# Antibody Fv mutants against a YCII-related domain-containing protein

Target, a bacterial YCII-related domain-containing protein: MNHYLLTYHLAPDYLERRPVHRAEHLTLAWEAAERGELLLGGAVEDPVDAALLLFAGEGPEAAEAFAKSDPYVKNGLVERWTVRRWNTVVGEIAANPVRP

Starting Fv, numbered sequentially along each chain: VH: EVQLLESGGGLVQPGGSLRLSCAASGFTFSDYSMSWVRQAPGKGLEWVSSIIAYSGNTNYADSVKGRFTISRDNSKNTLYLQMNSLRAEDTAVYYCARASNAPAVGPGALDVWGQGTTVTVSS VL: QAVLTQPASLSASPGASASLTCTLRSGDDIDHFHIYWYQQKPGSPPQYLLRYLSEDAKQQGSGVPSRFSGSKDASANAGILLISGLQSEDEADYYCMIMYDGQTVFGGGTKLTVL

This is the structural model for those sequences.
């Protein structure tokens, strides 16, 4: 089991356009969470210019599929997205816990 | 008919200032994010600045940060670009452009352009 | 390194097809961006042609003929503007564009000559 960090780089008008798409986006996100794929998701603040979504899986496929189906991406609320493997080593949900 | 008409260009010496205006008609101006894009003689397009509808948040190309200020007056349907500390490399045609907010087009598409106004910076 | 790279010129015959490339720099993946295309004829402002993310997230500009289409070449990390059935009025400069970190980034443009 690995962790993959999906990063959304948000359009400057993301907050203005978000209400139109937010219900569908959150439905997809909670469905992914119920499948054990999405562990945490949220937007950064000050400024709101990125969202981070932590995925669990053998590879990046769940994160990539989520981004490709997401109305935030399809409608340009997300300018671009990236998926990177994240070797999590600290915290209750870390994929590879490392103790001193 | 959707129209954008730029004005305020001219000849100015290095270090000088100009203010460009873009008069909008045929659409609800306050609903649209707006951009300035310039084109130096014989060169390609270079984005200069944008102002977001409603929030009014602005962003600038690194080449103009601290020298140029984008603003809008929704009561006059007018977009502005205040250009200070002008340099020879600012010589260009300056276009006013509207960013689409239609669901089918999506944000970022510059779907309406003005004819441009020419700024020449030389001694 | 330029963010977007376009060849400076391209020639094609009337009735043929032209494939205009817009290559994204290494380290970014074109499949993760909306790519926008603009046409500019001499003495005129640019005109919006189309936007392409994927086959289920694309859009043709108002009044733009269907012979203009977008796609991507993942192996080249590039957006593609395809113009089929070339006509003399397609002779123009073509620019690609992306949004990056809240900024608008244009490619350098390709001059298409229809011979």
């Amino acid at each position: 089991m690995n962790h993959y960090l999906l990063t959304y780089h948000l359009a400057p008008d993301y907050l203005e356009r978000r209400p139109v798409h937010r219900a569908e986006h959150l439905t997809l996100a909670w469905e992914a969470a119920e499948r054990g794929e999405l562990l945490l998701g949220g937007a950064v603040e000050d400024p709101v210019d990125a969202a981070l979504l932590l995925f669990a899986g053998e590879g990046p496929e769940a994160a990539e599929a989520f981004a490709k189906s997401d109305p935030y991406v399809k409608n340009g609320l997300v300018e671009r997205w990236t998926v990177r493997r994240w070797n999590t080593v600290v915290g209750e949900i870390a994929a590879n816990p490392v103790r001193p | 008919e959707v129209q954008l008409l730029e004005s305020g260009g001219g000849l100015v010496q290095p270090g000088g200032s100009l203010r460009l205006s873009c008069a909008a008609s045929g659409f609800t101006f306050s609903d649209y994010s707006m951009s300035w894009v310039r084109q130096a003689p014989g060169k390609g397009l270079e984005w200069v600045s944008s102002i977001i509808a409603y929030s009014g948040n602005t962003n600038y190309a690194d080449s103009v940060k601290g020298r140029f200020t984008i603003s809008r007056d929704n009561s006059k349907n007018t977009l502005y670009l205040q250009m200070n500390s002008l340099r020879a490399e600012d010589t260009a045609v300056y276009y006013c452009a509207r960013a689409s907010n239609a669901p089918a087009v999506g944000p970022g598409a510059l779907d309406v352009w003005g004819q441009g106004t020419t700024v020449t910076v030389s001694s | 390194q330029a963010v977007l790279t376009q060849p400076a010129s391209l020639s094609a015959s009337p009735g043929a097809s032209a494939s205009l490339t817009c290559t994204l720099r290494s380290g970014d993946d074109i499949d993760h961006f909306h790519i926008y295309w603009y046409q500019q004829k001499p003495g005129s402002p640019p005109q919006y042609l189309l936007r392409y993310l994927s086959e289920d997230a694309k859009q043709q500009g108002s009044g733009v003929p269907s012979r203009f289409s977008g796609s991507k070449d993942a192996s080249a990390n590039a957006g593609i503007l395809l113009i089929s059935g070339l006509q003399s009025e397609d002779e123009a400069d073509y620019y690609c564009m992306i949004m990056y970190d809240g900024q608008t980034v244009f490619g350098g443009g390709t001059k298409l000559t229809v011979l």

All structures and all gains or losses in binding are computed predictions, with no measurement to confirm them.

## 1. Light-chain H32Q/F33P

Light-chain H32Q/F33P is predicted to impair binding severely relative to the starting Fv, which serves as the reference. In the reference, light-chain H32 rests against target W81 and hydrogen-bonds to its backbone, while light-chain F33 lies against target R80. The mutant cannot be placed reliably on the target, so its contacts are unknown. Proline may distort CDR-L1, but the effects of the two swaps cannot be separated here.

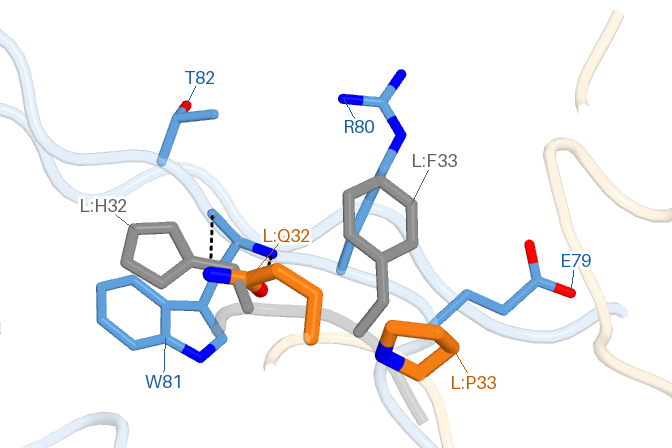
Light-chain H32Q/F33P near target R80 and W81, with old side chains gray, new ones orange and target residues blue. Each close-up shows one of several predicted models, with close polar atoms joined by dashes; the discussion ignores those that don't recur across predictions.

## 2. Heavy-chain I52Y

The heavy-chain I52Y mutant is expected to be a much weaker binder. The CDR-H2 isoleucine sits against target loop residues P12 and D13, and with tyrosine no dependable complex emerges. This spot probably suits a compact aliphatic side chain and lacks room for a phenol ring.

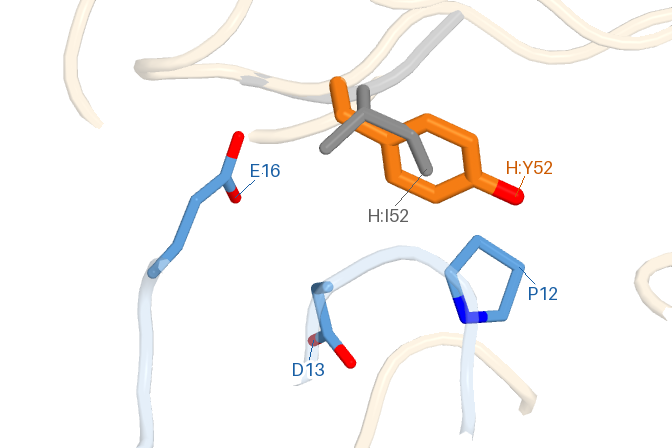
Heavy-chain I52Y with target P12, D13 and E16.

## 3. Light-chain H32Q/H34Q

With light-chain H32Q/H34Q, predicted binding falls sharply. Both CDR-L1 histidines engage the target backbone in the reference: H32 hydrogen-bonds to target W81, and H34 to target V73 while also touching target K74 and G76. The mutant's position on the target is uncertain. Glutamine can form hydrogen bonds too, so the shape of the ring may matter at one or both sites.

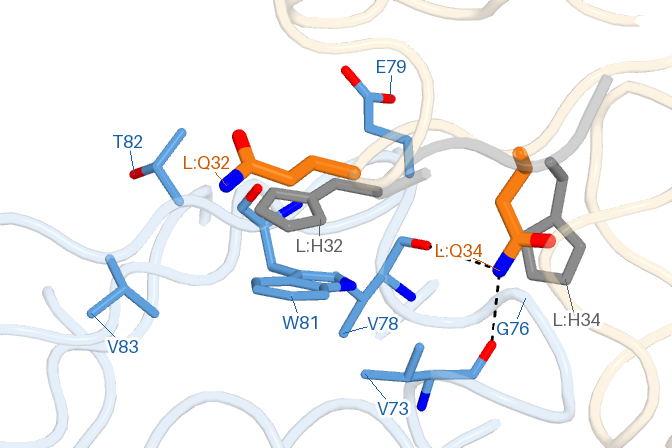
Light-chain H32Q/H34Q with target V73, G76 and W81.

## 4. Heavy-chain N101Y/light-chain D101S

Heavy-chain N101Y/light-chain D101S is predicted to impair binding greatly. Heavy-chain N101 in CDR-H3 has no lasting target contact, whereas light-chain D101 in CDR-L3 forms a salt bridge with target R80 and a backbone hydrogen bond to target E79. The mutant gives no trustworthy bound structure. Losing the charge that pairs with R80 is a plausible cause, though the bulky tyrosine could also contribute.

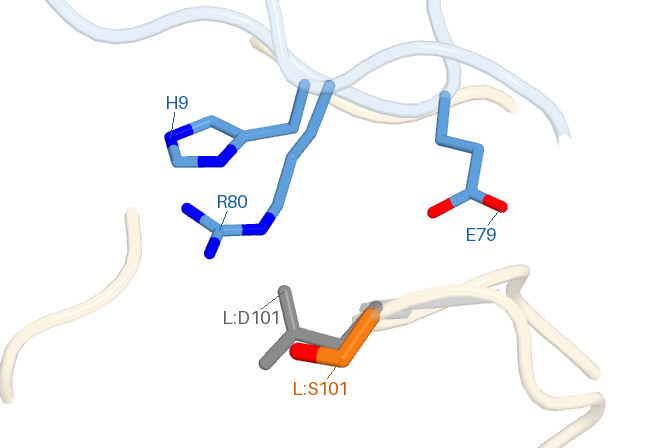
Light-chain D101S with target H9, E79 and R80.

## 5. Light-chain H32Q

On its own, light-chain H32Q leaves predicted binding about the same, and the reference stands. Glutamine still lies against target W81, with a hydrogen bond between their backbones. Elsewhere, heavy-chain P103 gains a backbone hydrogen bond to target H21, and light-chain M99 meets target P12. This tolerance suggests that light-chain F33P and H34Q drive the losses in mutants 1 and 3, although neither is tested alone.

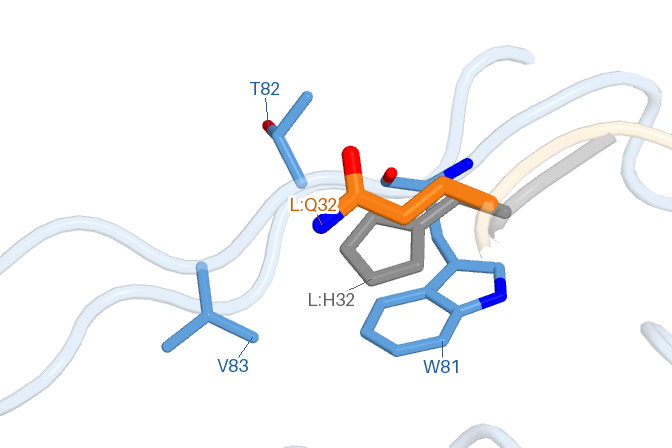
Light-chain H32Q with target W81, T82 and V83.

## 6. Heavy-chain Y54M/light-chain L53I

Heavy-chain Y54M/light-chain L53I is expected to bind about as well as the reference and is not kept. The CDR-H2 methionine retains tyrosine's contact with target E16 and adds a backbone hydrogen bond to it. In CDR-L2, isoleucine touches target K74 where leucine touches V73. Light-chain H32 gains a hydrogen bond to target E64, but light-chain D31 brings a like charge close to that glutamate. These changes may be minor or may cancel.

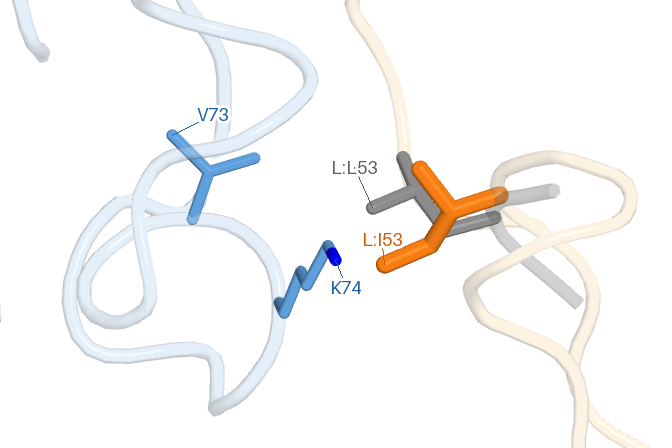
Light-chain L53I with target V73 and K74.

## 7. Light-chain Y100K

Light-chain Y100K is expected to be a far weaker binder. The CDR-L3 tyrosine lies against target R80, and the lysine mutant has no reliably modelled placement. The swap removes an aromatic surface and puts a positive charge beside an arginine, both probably unfavorable.

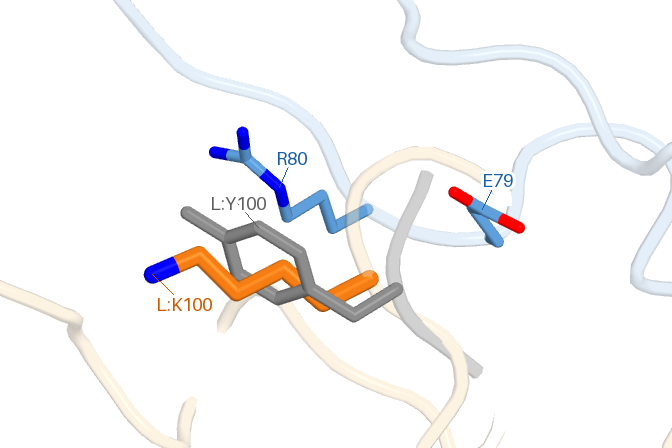
Light-chain Y100K with target E79 and R80.

## 8. Heavy-chain Y54K

Heavy-chain Y54K is predicted to improve binding greatly and becomes the reference. Lysine keeps the contact with target helix residue E16 and adds a backbone hydrogen bond to it. Methionine does the same in mutant 6 without a net gain, which points to positive charge near the glutamate as the advantage, although no salt bridge appears.

Heavy-chain P107 also picks up target A11. The backbone hydrogen bond from heavy-chain P103 to target H21 and the contact of light-chain M99 with target P12 appear too, but both occur in mutant 5 without benefit.

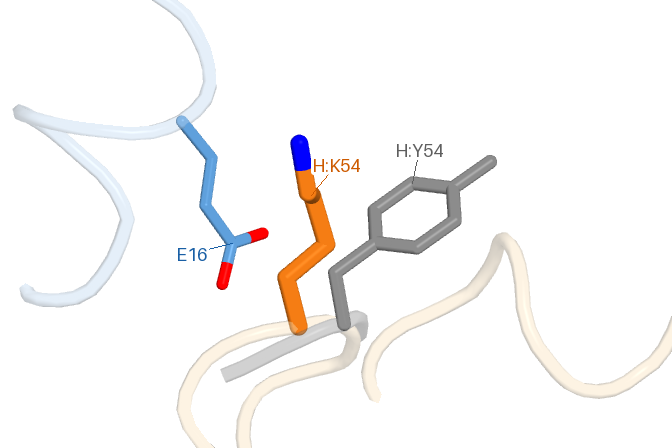
Heavy-chain Y54K with target E16.

## 9. Heavy-chain A102S/light-chain F33I

Adding heavy-chain A102S/light-chain F33I is expected to give a stronger binder, and both swaps join the reference. Heavy-chain position 102 has no persistent target contact as either residue. Light-chain I33 lies against target R80 as phenylalanine does, so an aromatic ring seems unnecessary there.

Light-chain D28 now leans on target R80 and recovers the salt bridge seen in the starting Fv, perhaps helped by the smaller neighbor. The heavy-chain contacts from P103 to target H21 and from P107 to target A11 disappear, as does the bond between the backbones of light-chain H32 and target W81. Neither swap can be credited alone.

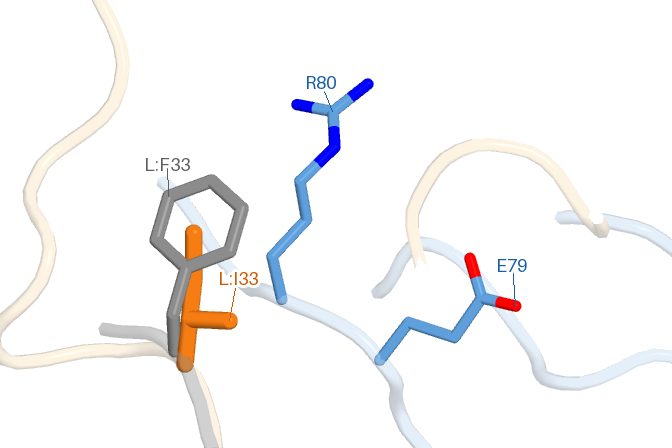
Light-chain F33I with target E79 and R80.

## 10. Heavy-chain A99I/light-chain T104R

Heavy-chain A99I/light-chain T104R is predicted to improve binding, making this mutant the reference. Neither the CDR-H3 site nor the CDR-L3 site touches the target consistently, before or after. Light-chain H34 gains a hydrogen bond to the backbone of target V78 and loses contact with target K74. The loops may shift indirectly, but the contacts do not explain how either swap contributes.

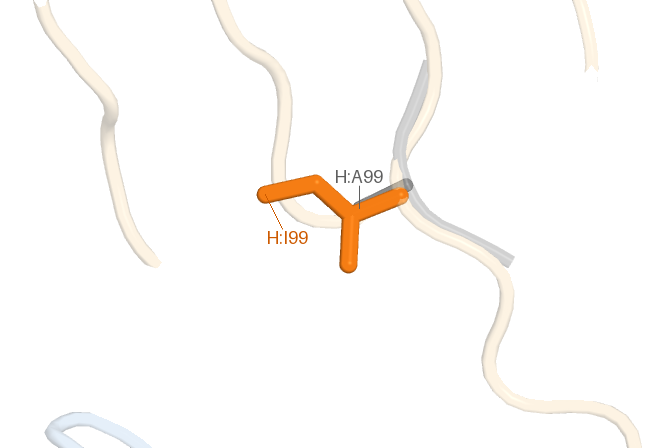
Heavy-chain A99I, with no target residue near enough to draw.

## 11. Light-chain Y100Q

The light-chain Y100Q mutant is expected to be a weaker binder and is set aside. Where tyrosine rests on target R80, glutamine only grazes target E79 and R80. Since a neutral replacement also falls short, repulsion alone cannot account for both swaps at this position, and the ring's broad surface probably matters.

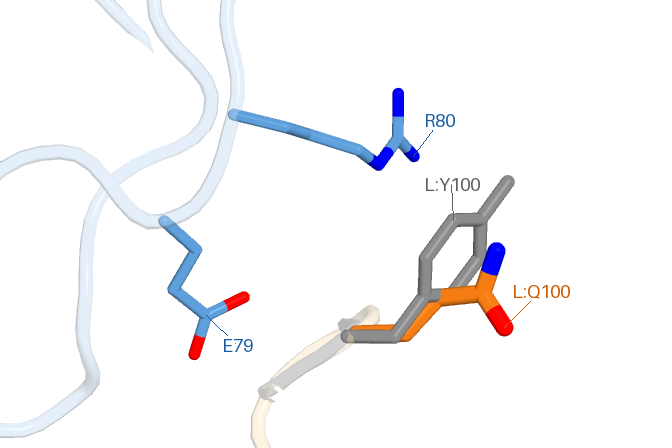
Light-chain Y100Q with target E79 and R80.

## 12. Light-chain M99F/G102Y

For light-chain M99F/G102Y, the prediction is a much weaker binder. In CDR-L3, phenylalanine keeps methionine's contact with target E79. Tyrosine keeps glycine's backbone hydrogen bond to E79 and also reaches target A11, P12 and D49. However, light-chain H34 loses its bond to the backbone of target V78. The added bulk may displace the loops enough to outweigh the new contacts.

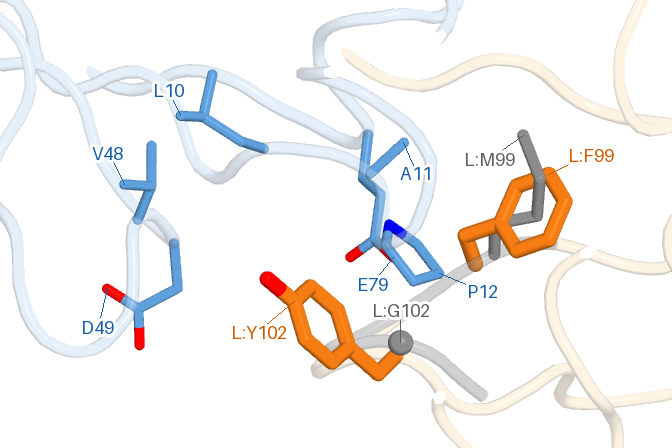
Light-chain M99F/G102Y with target A11, P12, D49 and E79.

## 13. Light-chain D56R

Light-chain D56R is predicted to impair binding. The CDR-L2 aspartate only brushes target K74, and arginine finds no stable partner. Because charges interact over a distance, the reversal may turn a mild attraction to the lysine into repulsion.

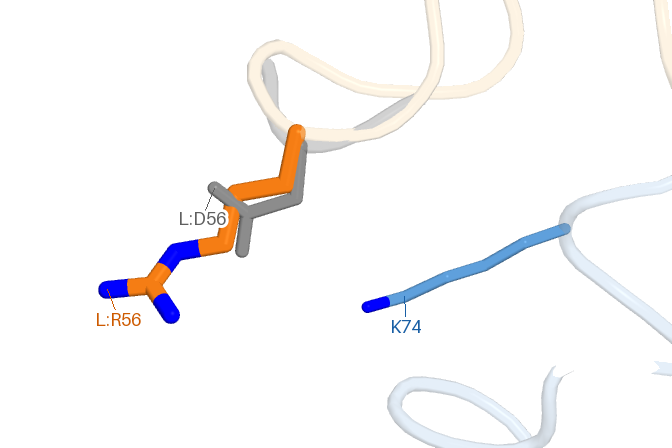
Light-chain D56R with target K74.

## 14. Heavy-chain P107T/light-chain H34L

Together, heavy-chain P107T/light-chain H34L are predicted to impair binding severely. The CDR-H3 proline touches target N75, whereas threonine hydrogen-bonds to the N75 backbone and both touches and hydrogen-bonds to target R17. Light-chain M99 also gains contact with target P12.

In the reference, light-chain H34 bonds to the backbone at target V73 and V78 and sits against target G76 and E79. Leucine's side chain cannot hydrogen-bond and merely skims V73, G76 and E79. That loss is the likelier cause and agrees with mutant 3, though removing proline could also loosen CDR-H3.

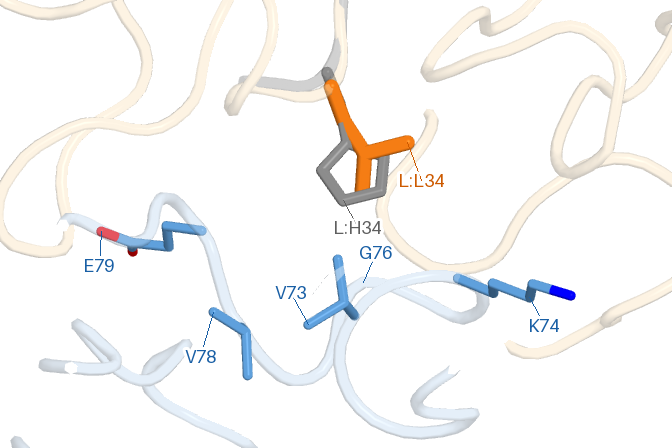
Light-chain H34L with target V73, G76, V78 and E79.

## 15. Light-chain D56S/A57E

Light-chain D56S/A57E is expected to be a weaker binder, so the reference holds. Serine loses aspartate's faint contact with target K74, while glutamate touches K74 as alanine does, without a salt bridge. Light-chain H34 regains target K74 but gives up its bond to the V78 backbone, and light-chain L53 leaves target V73. Moving the negative charge along by one residue seems to unsettle the fit against this helix.

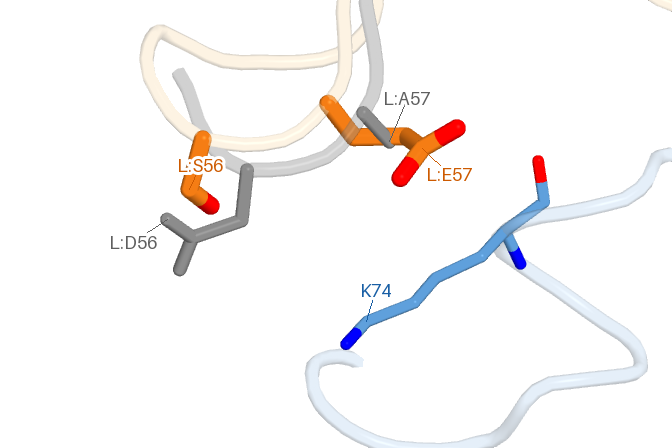
Light-chain D56S/A57E with target K74.

## The final reference and what the predictions favor

Mutant 10 is the best design overall and is expected to be a far stronger binder than the starting Fv. It carries heavy-chain Y54K/A99I/A102S and light-chain F33I/T104R.

Final Fv: VH: EVQLLESGGGLVQPGGSLRLSCAASGFTFSDYSMSWVRQAPGKGLEWVSSIIAKSGNTNYADSVKGRFTISRDNSKNTLYLQMNSLRAEDTAVYYCARISNSPAVGPGALDVWGQGTTVTVSS VL: QAVLTQPASLSASPGASASLTCTLRSGDDIDHIHIYWYQQKPGSPPQYLLRYLSEDAKQQGSGVPSRFSGSKDASANAGILLISGLQSEDEADYYCMIMYDGQRVFGGGTKLTVL

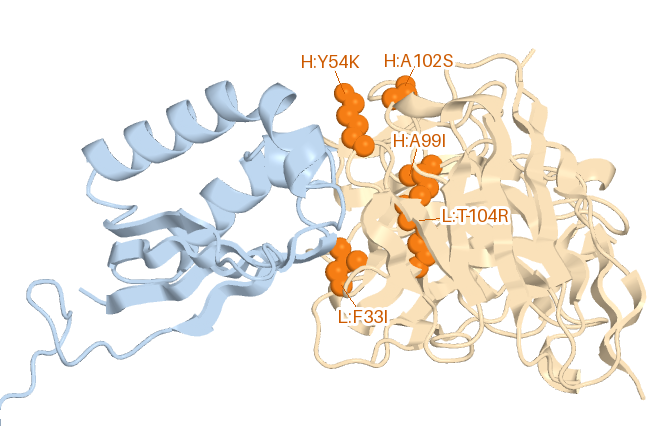
The final complex, with the target pale blue, the Fv pale orange and side chains that differ from the start as orange spheres.

The predictions favor a light chain that surrounds target R80 with acidic side chains at 28 and 101, an aromatic ring at 100 and a hydrophobic residue such as isoleucine at 33. On the same strand, target E79 meets light-chain M99 and the backbone of light-chain D101 and G102, while target W81 accepts histidine or glutamine at light-chain 32. Histidine is favored at light-chain 34, where it bonds to the backbone of target V73 and V78. Light-chain L53, A57 and framework R51 hold the target helix at V73 and K74, with aspartate preferred at light-chain 56.

On the heavy chain, they favor compact isoleucine at 52 against target P12 and D13, and lysine at 54 beside target E16, the clearest gain from a single swap. Heavy-chain S55 and P107 add contacts with target E16 and N75, respectively.

They disfavor tyrosine at heavy-chain 52 and positive charge at light-chain 56 or 100. Paired swaps also argue against proline at light-chain 33, replacing light-chain H34 or D101, and bulky rings at light-chain 99 and 102 together. Extra contacts bring no predicted gain in the mutants that lose hydrogen bonds from light-chain H34 to the target backbone.